# A nanobody against a DUF465 protein from Saprospirales

The starting design was a 120-residue nanobody that sat against the helices of its target, a DUF465 domain-containing protein from Saprospirales.

Target sequence: MENVKIKDERIARISDLLEQIQSVDEMISLHEDKGDQEDLMLIQYKYRREQFLGELKEKLQELNINPSDLIAA

Starting nanobody: QLQLVESGGGLVQPGGSLRLSCEASGFTVSTAAMGWYRQAPGKQRELVAYIPVERSPAYADSVKGRFTISRDNAKNTVYLQMNSLRPEDTAIYYCAKFSDSSYDPFADYWGKGTPVTVSS

Computed backbone of the complex, before any changes:
Amino acid sequence: MENVKIKDERIARISDLLEQIQSVDEMISLHEDKGDQEDLMLIQYKYRREQFLGELKEKLQELNINPSDLIAA
Amino acid sequence: QLQLVESGGGLVQPGGSLRLSCEASGFTVSTAAMGWYRQAPGKQRELVAYIPVERSPAYADSVKGRFTISRDNAKNTVYLQMNSLRPEDTAIYYCAKFSDSSYDPFADYWGKGTPVTVSS
Repeated sequence: MENVKIKDERIARISDLLEQIQSVDEMISLHEDKGDQEDLMLIQYKYRREQFLGELKEKLQELNINPSDLIAA
Repeated sequence: QLQLVESGGGLVQPGGSLRLSCEASGFTVSTAAMGWYRQAPGKQRELVAYIPVERSPAYADSVKGRFTISRDNAKNTVYLQMNSLRPEDTAIYYCAKFSDSSYDPFADYWGKGTPVTVSS
């Protein structure tokens, strides 16, 4: 641990999840304009995105940020 | 420890059928996205069938309508049913377990492969 922050690991994971979601969305956008093998790749990317969103939801709940509050805001 | 063991490959004539099996140990096949790759001589590996958790399987266009991936959770096994085989299906077939830790779809584990030869 380079800096002393009581919540660094949870914040670090959220940051990584956001980066992963952004990266997968870029790949989805790229592959939606392509053909054949991209259907398999696109399905894999979309599935991965769902997994990352699920984990992000869990991590936000660990920080007392309710996902329904984000929708209502 | 994780292992994937493929079987069922062999020599078959064009138009024939084979069923490949992939027996998993060290994890439960129903909890992971699974797939089949193949590698023909001089070519790169290509994913031909993919089965995510709780989603319909998907296939490469070159095998759609001819290949079917499935799970048998009781046997902890994944199958690839290959029908209407063609000489271009000749390859070593590998079962794969996919990681869910990165946006880029990587296989965590691969089997040793089972060779399939379709010869006229």

The binder's CDR2 lay along target I43, Q44, Y47 and E50, while its CDR3 reached R48 and a largely hydrophobic patch around V24, M27 and F52. Numbering runs sequentially along each chain, and all mutations are in the binder. Every structure and outcome here was computed from a predicted interface, not measured.

1. A33E, in CDR1, was predicted to weaken binding. The alanine had only grazed target Y47. With the larger, charged glutamate, the variant could not be placed reliably, so the cause stayed unclear.

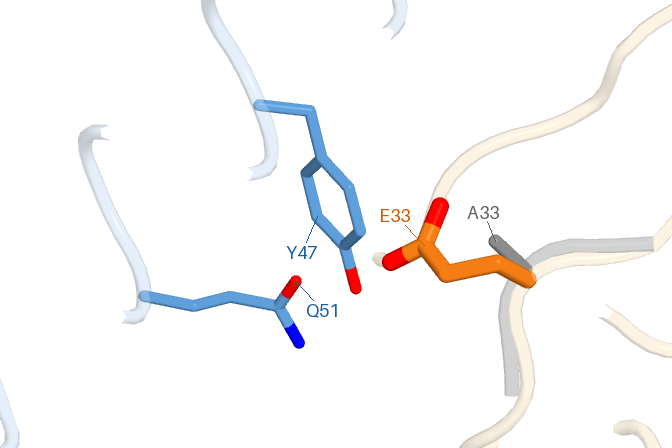
A33E overlaid on the earlier pose near target Y47 and Q51, with the old side chain gray, the new one orange and target residues blue. Only one of the repeated predictions is pictured each time, with dashes for its possible hydrogen bonds; the discussion ignores those that don't recur across predictions.

2. With F98V/S99R/S102R, in CDR3, predicted binding was far weaker. F98 had brushed target Q44, and both serines had made backbone hydrogen bonds to target R48. No dependable pose emerged, perhaps because two new arginines were repelled by R48.

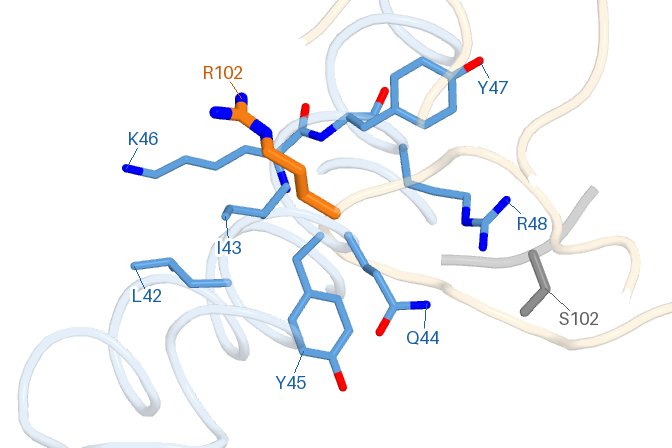
S102R overlaid on the earlier pose, with target residues L42 through R48.

3. A33I/S102E was predicted to impair binding severely. It enlarged the side chain beside target Y47 and put a charge where S102 had bonded to target R48. The complex was too uncertain to show which mutation was responsible.

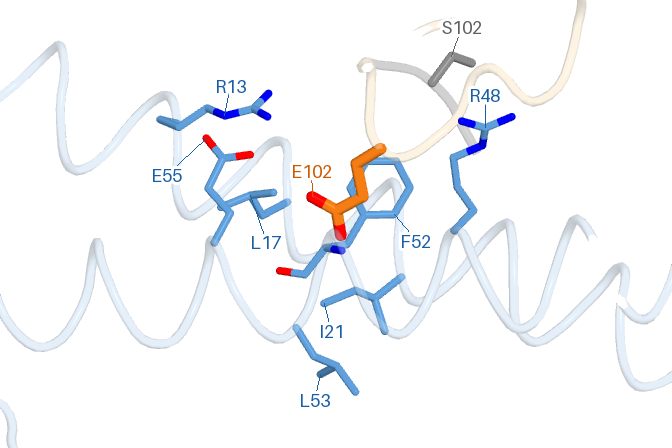
S102E overlaid on the earlier pose, with target residues including R48, F52 and E55.

4. Y59Q/D100F/P105V made the modelled interaction much weaker. Y59 in CDR2 and D100 in CDR3 had made only glancing contacts, but P105 had rested against target M41, Q44 and Y45. Losing the rigid proline may have loosened CDR3, though there was no trustworthy pose to confirm it.

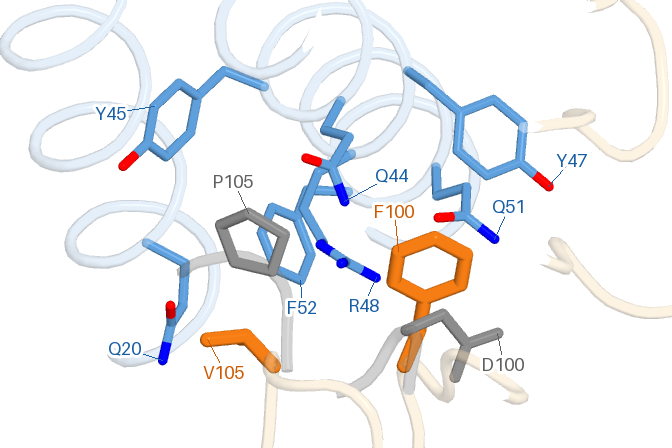
P105V and D100F overlaid on the earlier pose, with target residues including Q44, Y45, R48 and F52.

5. Y50L/A58L/Y59I, all in CDR2, was predicted to diminish binding sharply. Y50 had leaned on target Q44 and A58 on target I43, while Y59 had skimmed target L40. The variant found no convincing placement, possibly because this surface no longer matched the helix.

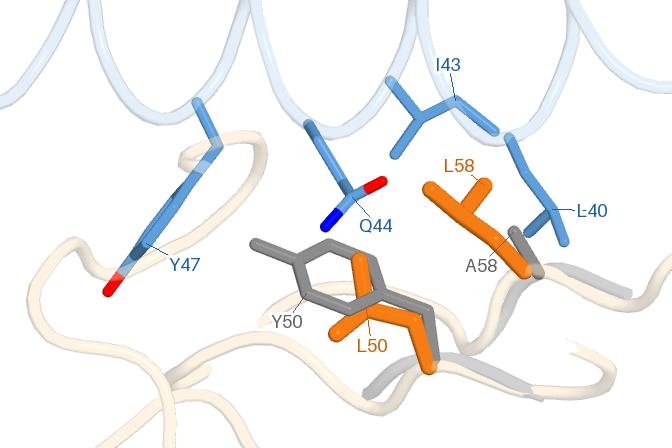
A58L and Y50L overlaid on the earlier pose, with target L40, I43, Q44 and Y47.

6. D108Y, in CDR3, gave weaker predicted binding. The aspartate had held no lasting target contact and the tyrosine could not be located reliably, so contacts offered no explanation. The starting design remained the running best.

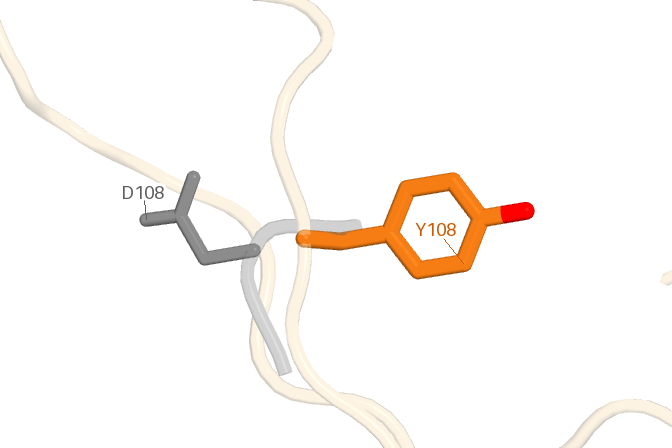
D108Y overlaid on the earlier pose, with no target residue close enough to draw.

7. A33E/F98Y was predicted to strengthen binding and became the running best. Where alanine had hardly reached the target, E33 lay against Y47 and formed a salt bridge with R48. Y98, with its added hydroxyl, turned a slight touch on target Q44 into packing and a hydrogen bond. Binder S101 also gained a backbone hydrogen bond to target Q20. Since A33E alone had been unfavorable, the tyrosine may have helped the glutamate settle, although F98Y was never tried alone.

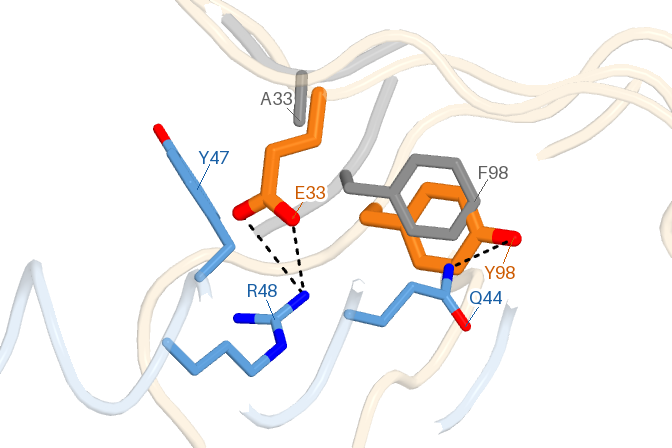
F98Y and A33E with target Q44, Y47 and R48.

8. With E54G/Y103K/D108Y, the modelled interaction got stronger, and all three mutations were carried forward. In CDR3, Y103 had covered target Q20, S23, V24, M27 and F52. K103 kept the backbone hydrogen bond to Q20 but paired its positive charge with target D16. Y108 hydrogen-bonded to target Q44 and R48, while position 54, in CDR2, had no stable contact before or after. The pose shifted too: binder Y98 moved from target Q44 to R48, and binder S99 lost its bond to R48. D108Y alone had been unfavorable in the starting design, so its new bonds probably depended on the changed setting, and no single mutation could take the credit.

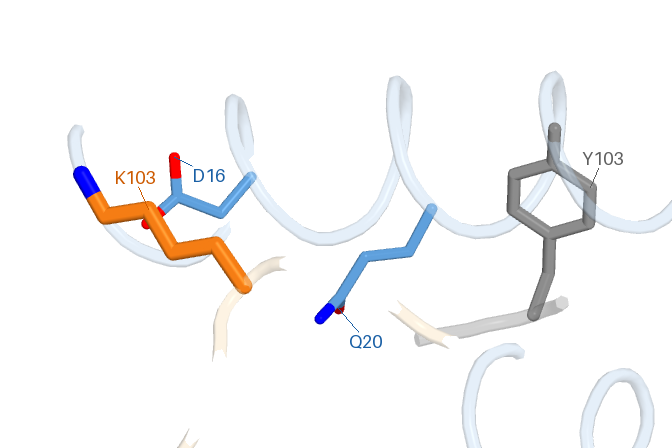
Y103K with target D16 and Q20, the old binder overlaid on the new pose.

9. A32S left predicted binding about the same and was not kept. Neither alanine nor the more polar serine engaged the target steadily from this CDR1 position.

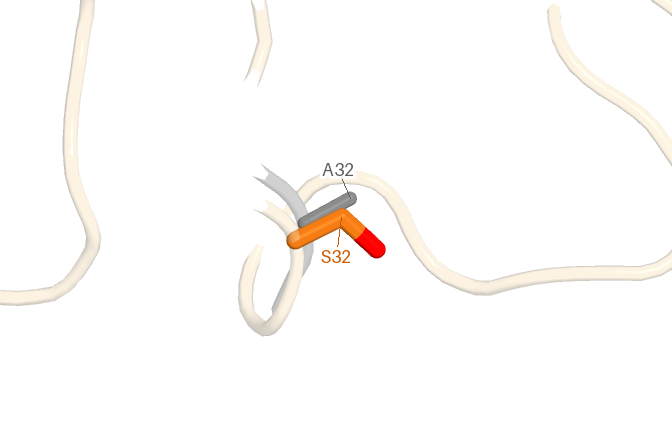
A32S, with no target residue close enough to draw.

10. Y59F made little difference to the modelled interaction, and the running best stood. Both rings only brushed target L40, suggesting that the hydroxyl contributed little.

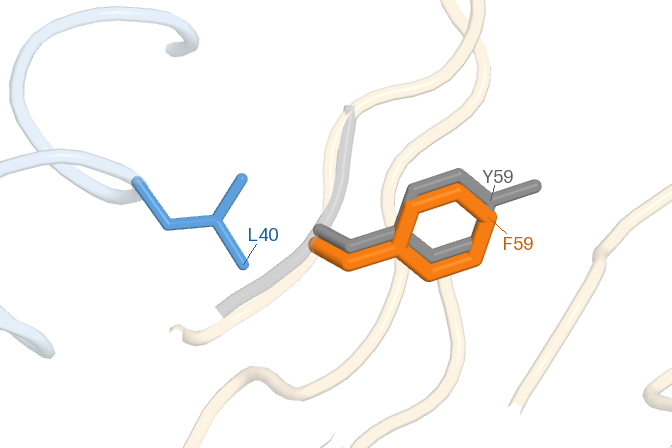
Y59F with target L40.

11. Y50L/V53W/P105S was predicted to weaken binding greatly. In CDR2, Y50 had packed against target L40 and Q44, and V53 had made a backbone hydrogen bond to target Y47. P105 by then sat on target Q20, V24 and F52. A bulky tryptophan or a more flexible CDR3 could have disturbed these contacts, but the variant's pose was unresolved.

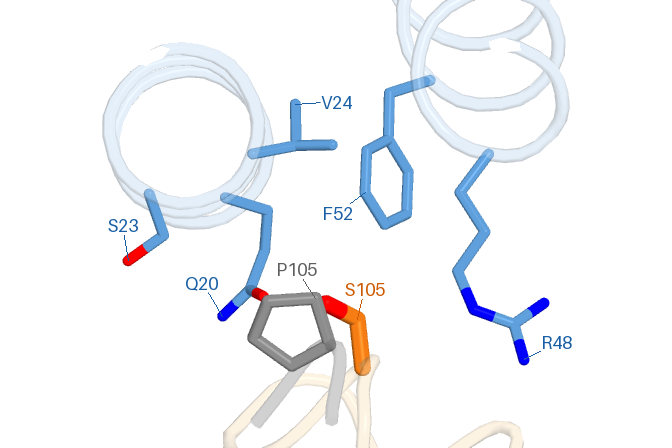
P105S with target Q20, S23, V24, R48 and F52.

12. After E33D/Y50I/Y108R, predicted binding was much weaker, and no reliable complex emerged. E33 and Y108 had both held target R48, so a shorter acid and a new positive charge plausibly suited it poorly. Y50I also removed the ring that had covered target L40 and Q44.

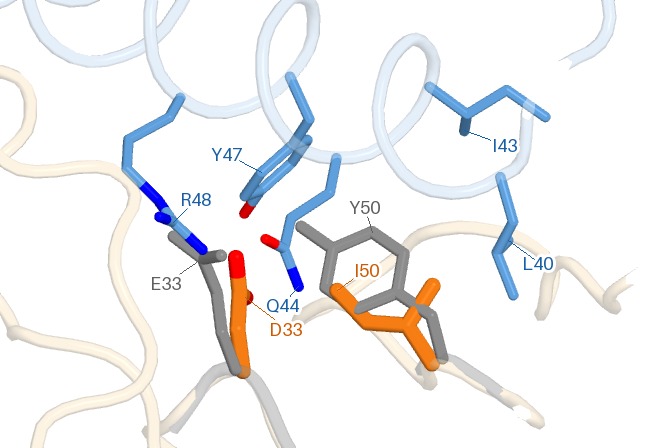
Y50I and E33D overlaid on the earlier pose, with target L40, I43, Q44, Y47 and R48.

13. S99D was predicted to improve binding and joined the running best. Neither serine nor aspartate made a persistent target contact from this CDR3 position, and binder K103 lost its salt bridge to target D16. The contacts therefore did not explain the gain, though an effect on loop shape was possible.

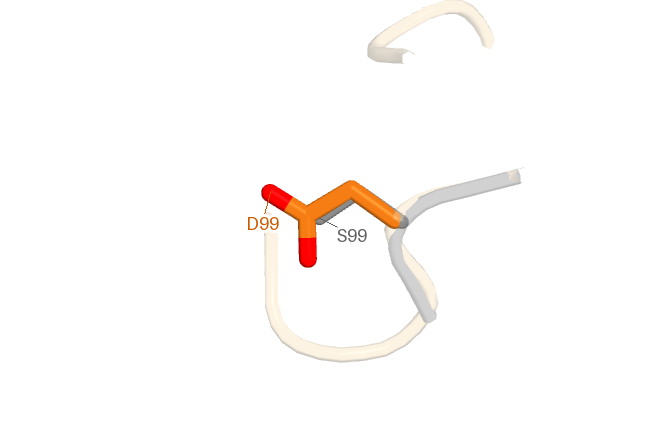
S99D, with no target residue close enough to draw.

14. Y50L/Y98F/F106Y was predicted to diminish binding. L50 still touched target L40 and Q44, and F98 kept target R48 while adding F52. In CDR3, F106 had nestled against target S23, V24, M27 and Y45; the tyrosine kept most of that packing and hydrogen-bonded to S23. These contacts showed no obvious loss, though a smaller side chain at 50 or a hydroxyl in a greasy patch may have carried a cost.

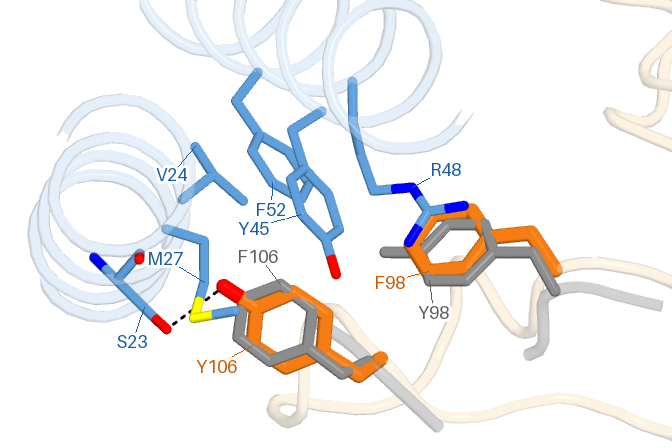
F106Y and Y98F with target S23, V24, M27, Y45, R48 and F52.

15. With E33Q/P52W/R55K, the modelled interaction got weaker. In CDR2, W52 spread across target I43, Q44 and Y47, where proline had touched only Y47, but binder A58 lost contact with I43. Two salt bridges also went: neutral Q33 made hydrogen bonds to target R48 and Q51 instead, and K55 did not keep the arginine's pairing with target E50. Those losses may have outweighed the broader packing.

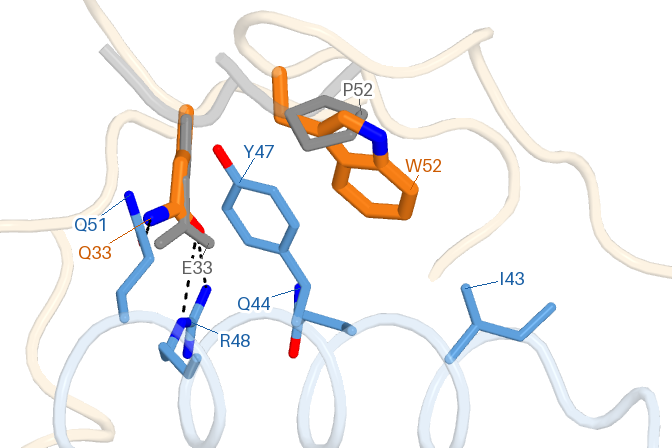
E33Q and P52W with target I43, Q44, Y47, R48 and Q51.

16. P105W/F106Y was predicted to impair binding greatly. W105 kept the proline's contacts and extended onto target M27 and Y45, while Y106 left that patch and merely grazed target R48. The tryptophan appeared to have crowded out its neighbor, since Y106 had stayed on the patch in variant 14.

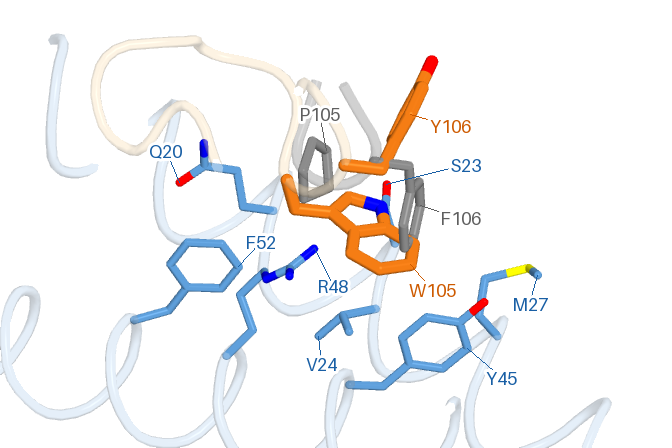
P105W and F106Y with target Q20, S23, V24, M27, Y45, R48 and F52.

17. For E33W/F106W, predicted binding was far weaker. The mutations removed the acid paired with target R48 and enlarged the ring on the target's hydrophobic patch. Lost charge and crowding were both plausible causes, but the variant could not be positioned with any certainty.

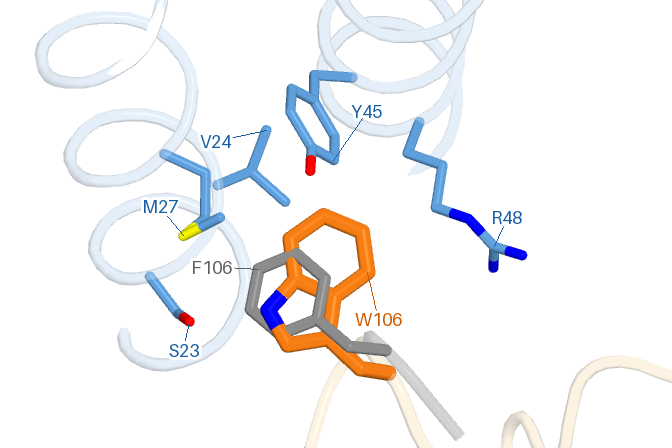
F106W with target S23, V24, M27, Y45 and R48.

The best design overall was variant 13, carrying A33E/E54G/F98Y/S99D/Y103K/D108Y. Its predicted binding was far stronger than the starting design's, with moderate confidence in the modelled interface.

Final nanobody: QLQLVESGGGLVQPGGSLRLSCEASGFTVSTAEMGWYRQAPGKQRELVAYIPVGRSPAYADSVKGRFTISRDNAKNTVYLQMNSLRPEDTAIYYCAKYDDSSKDPFAYYWGKGTPVTVSS

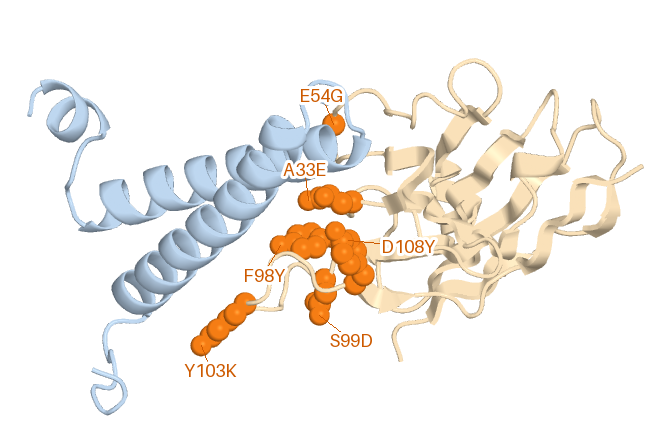
The whole final complex, with the target pale blue, the binder pale orange and side chains that differ from the start as orange spheres.

Taken together, the predictions favored surrounding target R48 and Q44 with an acid and aromatic side chains: binder E33 for the salt bridge, Y98 for packing and Y108 for hydrogen bonds. These succeeded in combinations, and neither E33 nor Y108 helped the starting design alone. On the patch around target V24, M27 and F52, the favored pair was a compact proline at binder 105 and phenylalanine at 106, with binder K103 nearby against target D16 and Q20. Along the target helix from L40 to E50, binder Y50, P52 and A58 supplied packing and R55 a salt bridge. Aspartate was preferred to serine at binder 99, for no visible reason.

The predictions disfavored variants that put arginine near target R48, replaced binder Y50 with an aliphatic residue, gave up the salt bridges to target R48 and E50, or introduced tryptophan at the interface. Each of those changes came with other mutations, so they are patterns to be wary of, not isolated effects.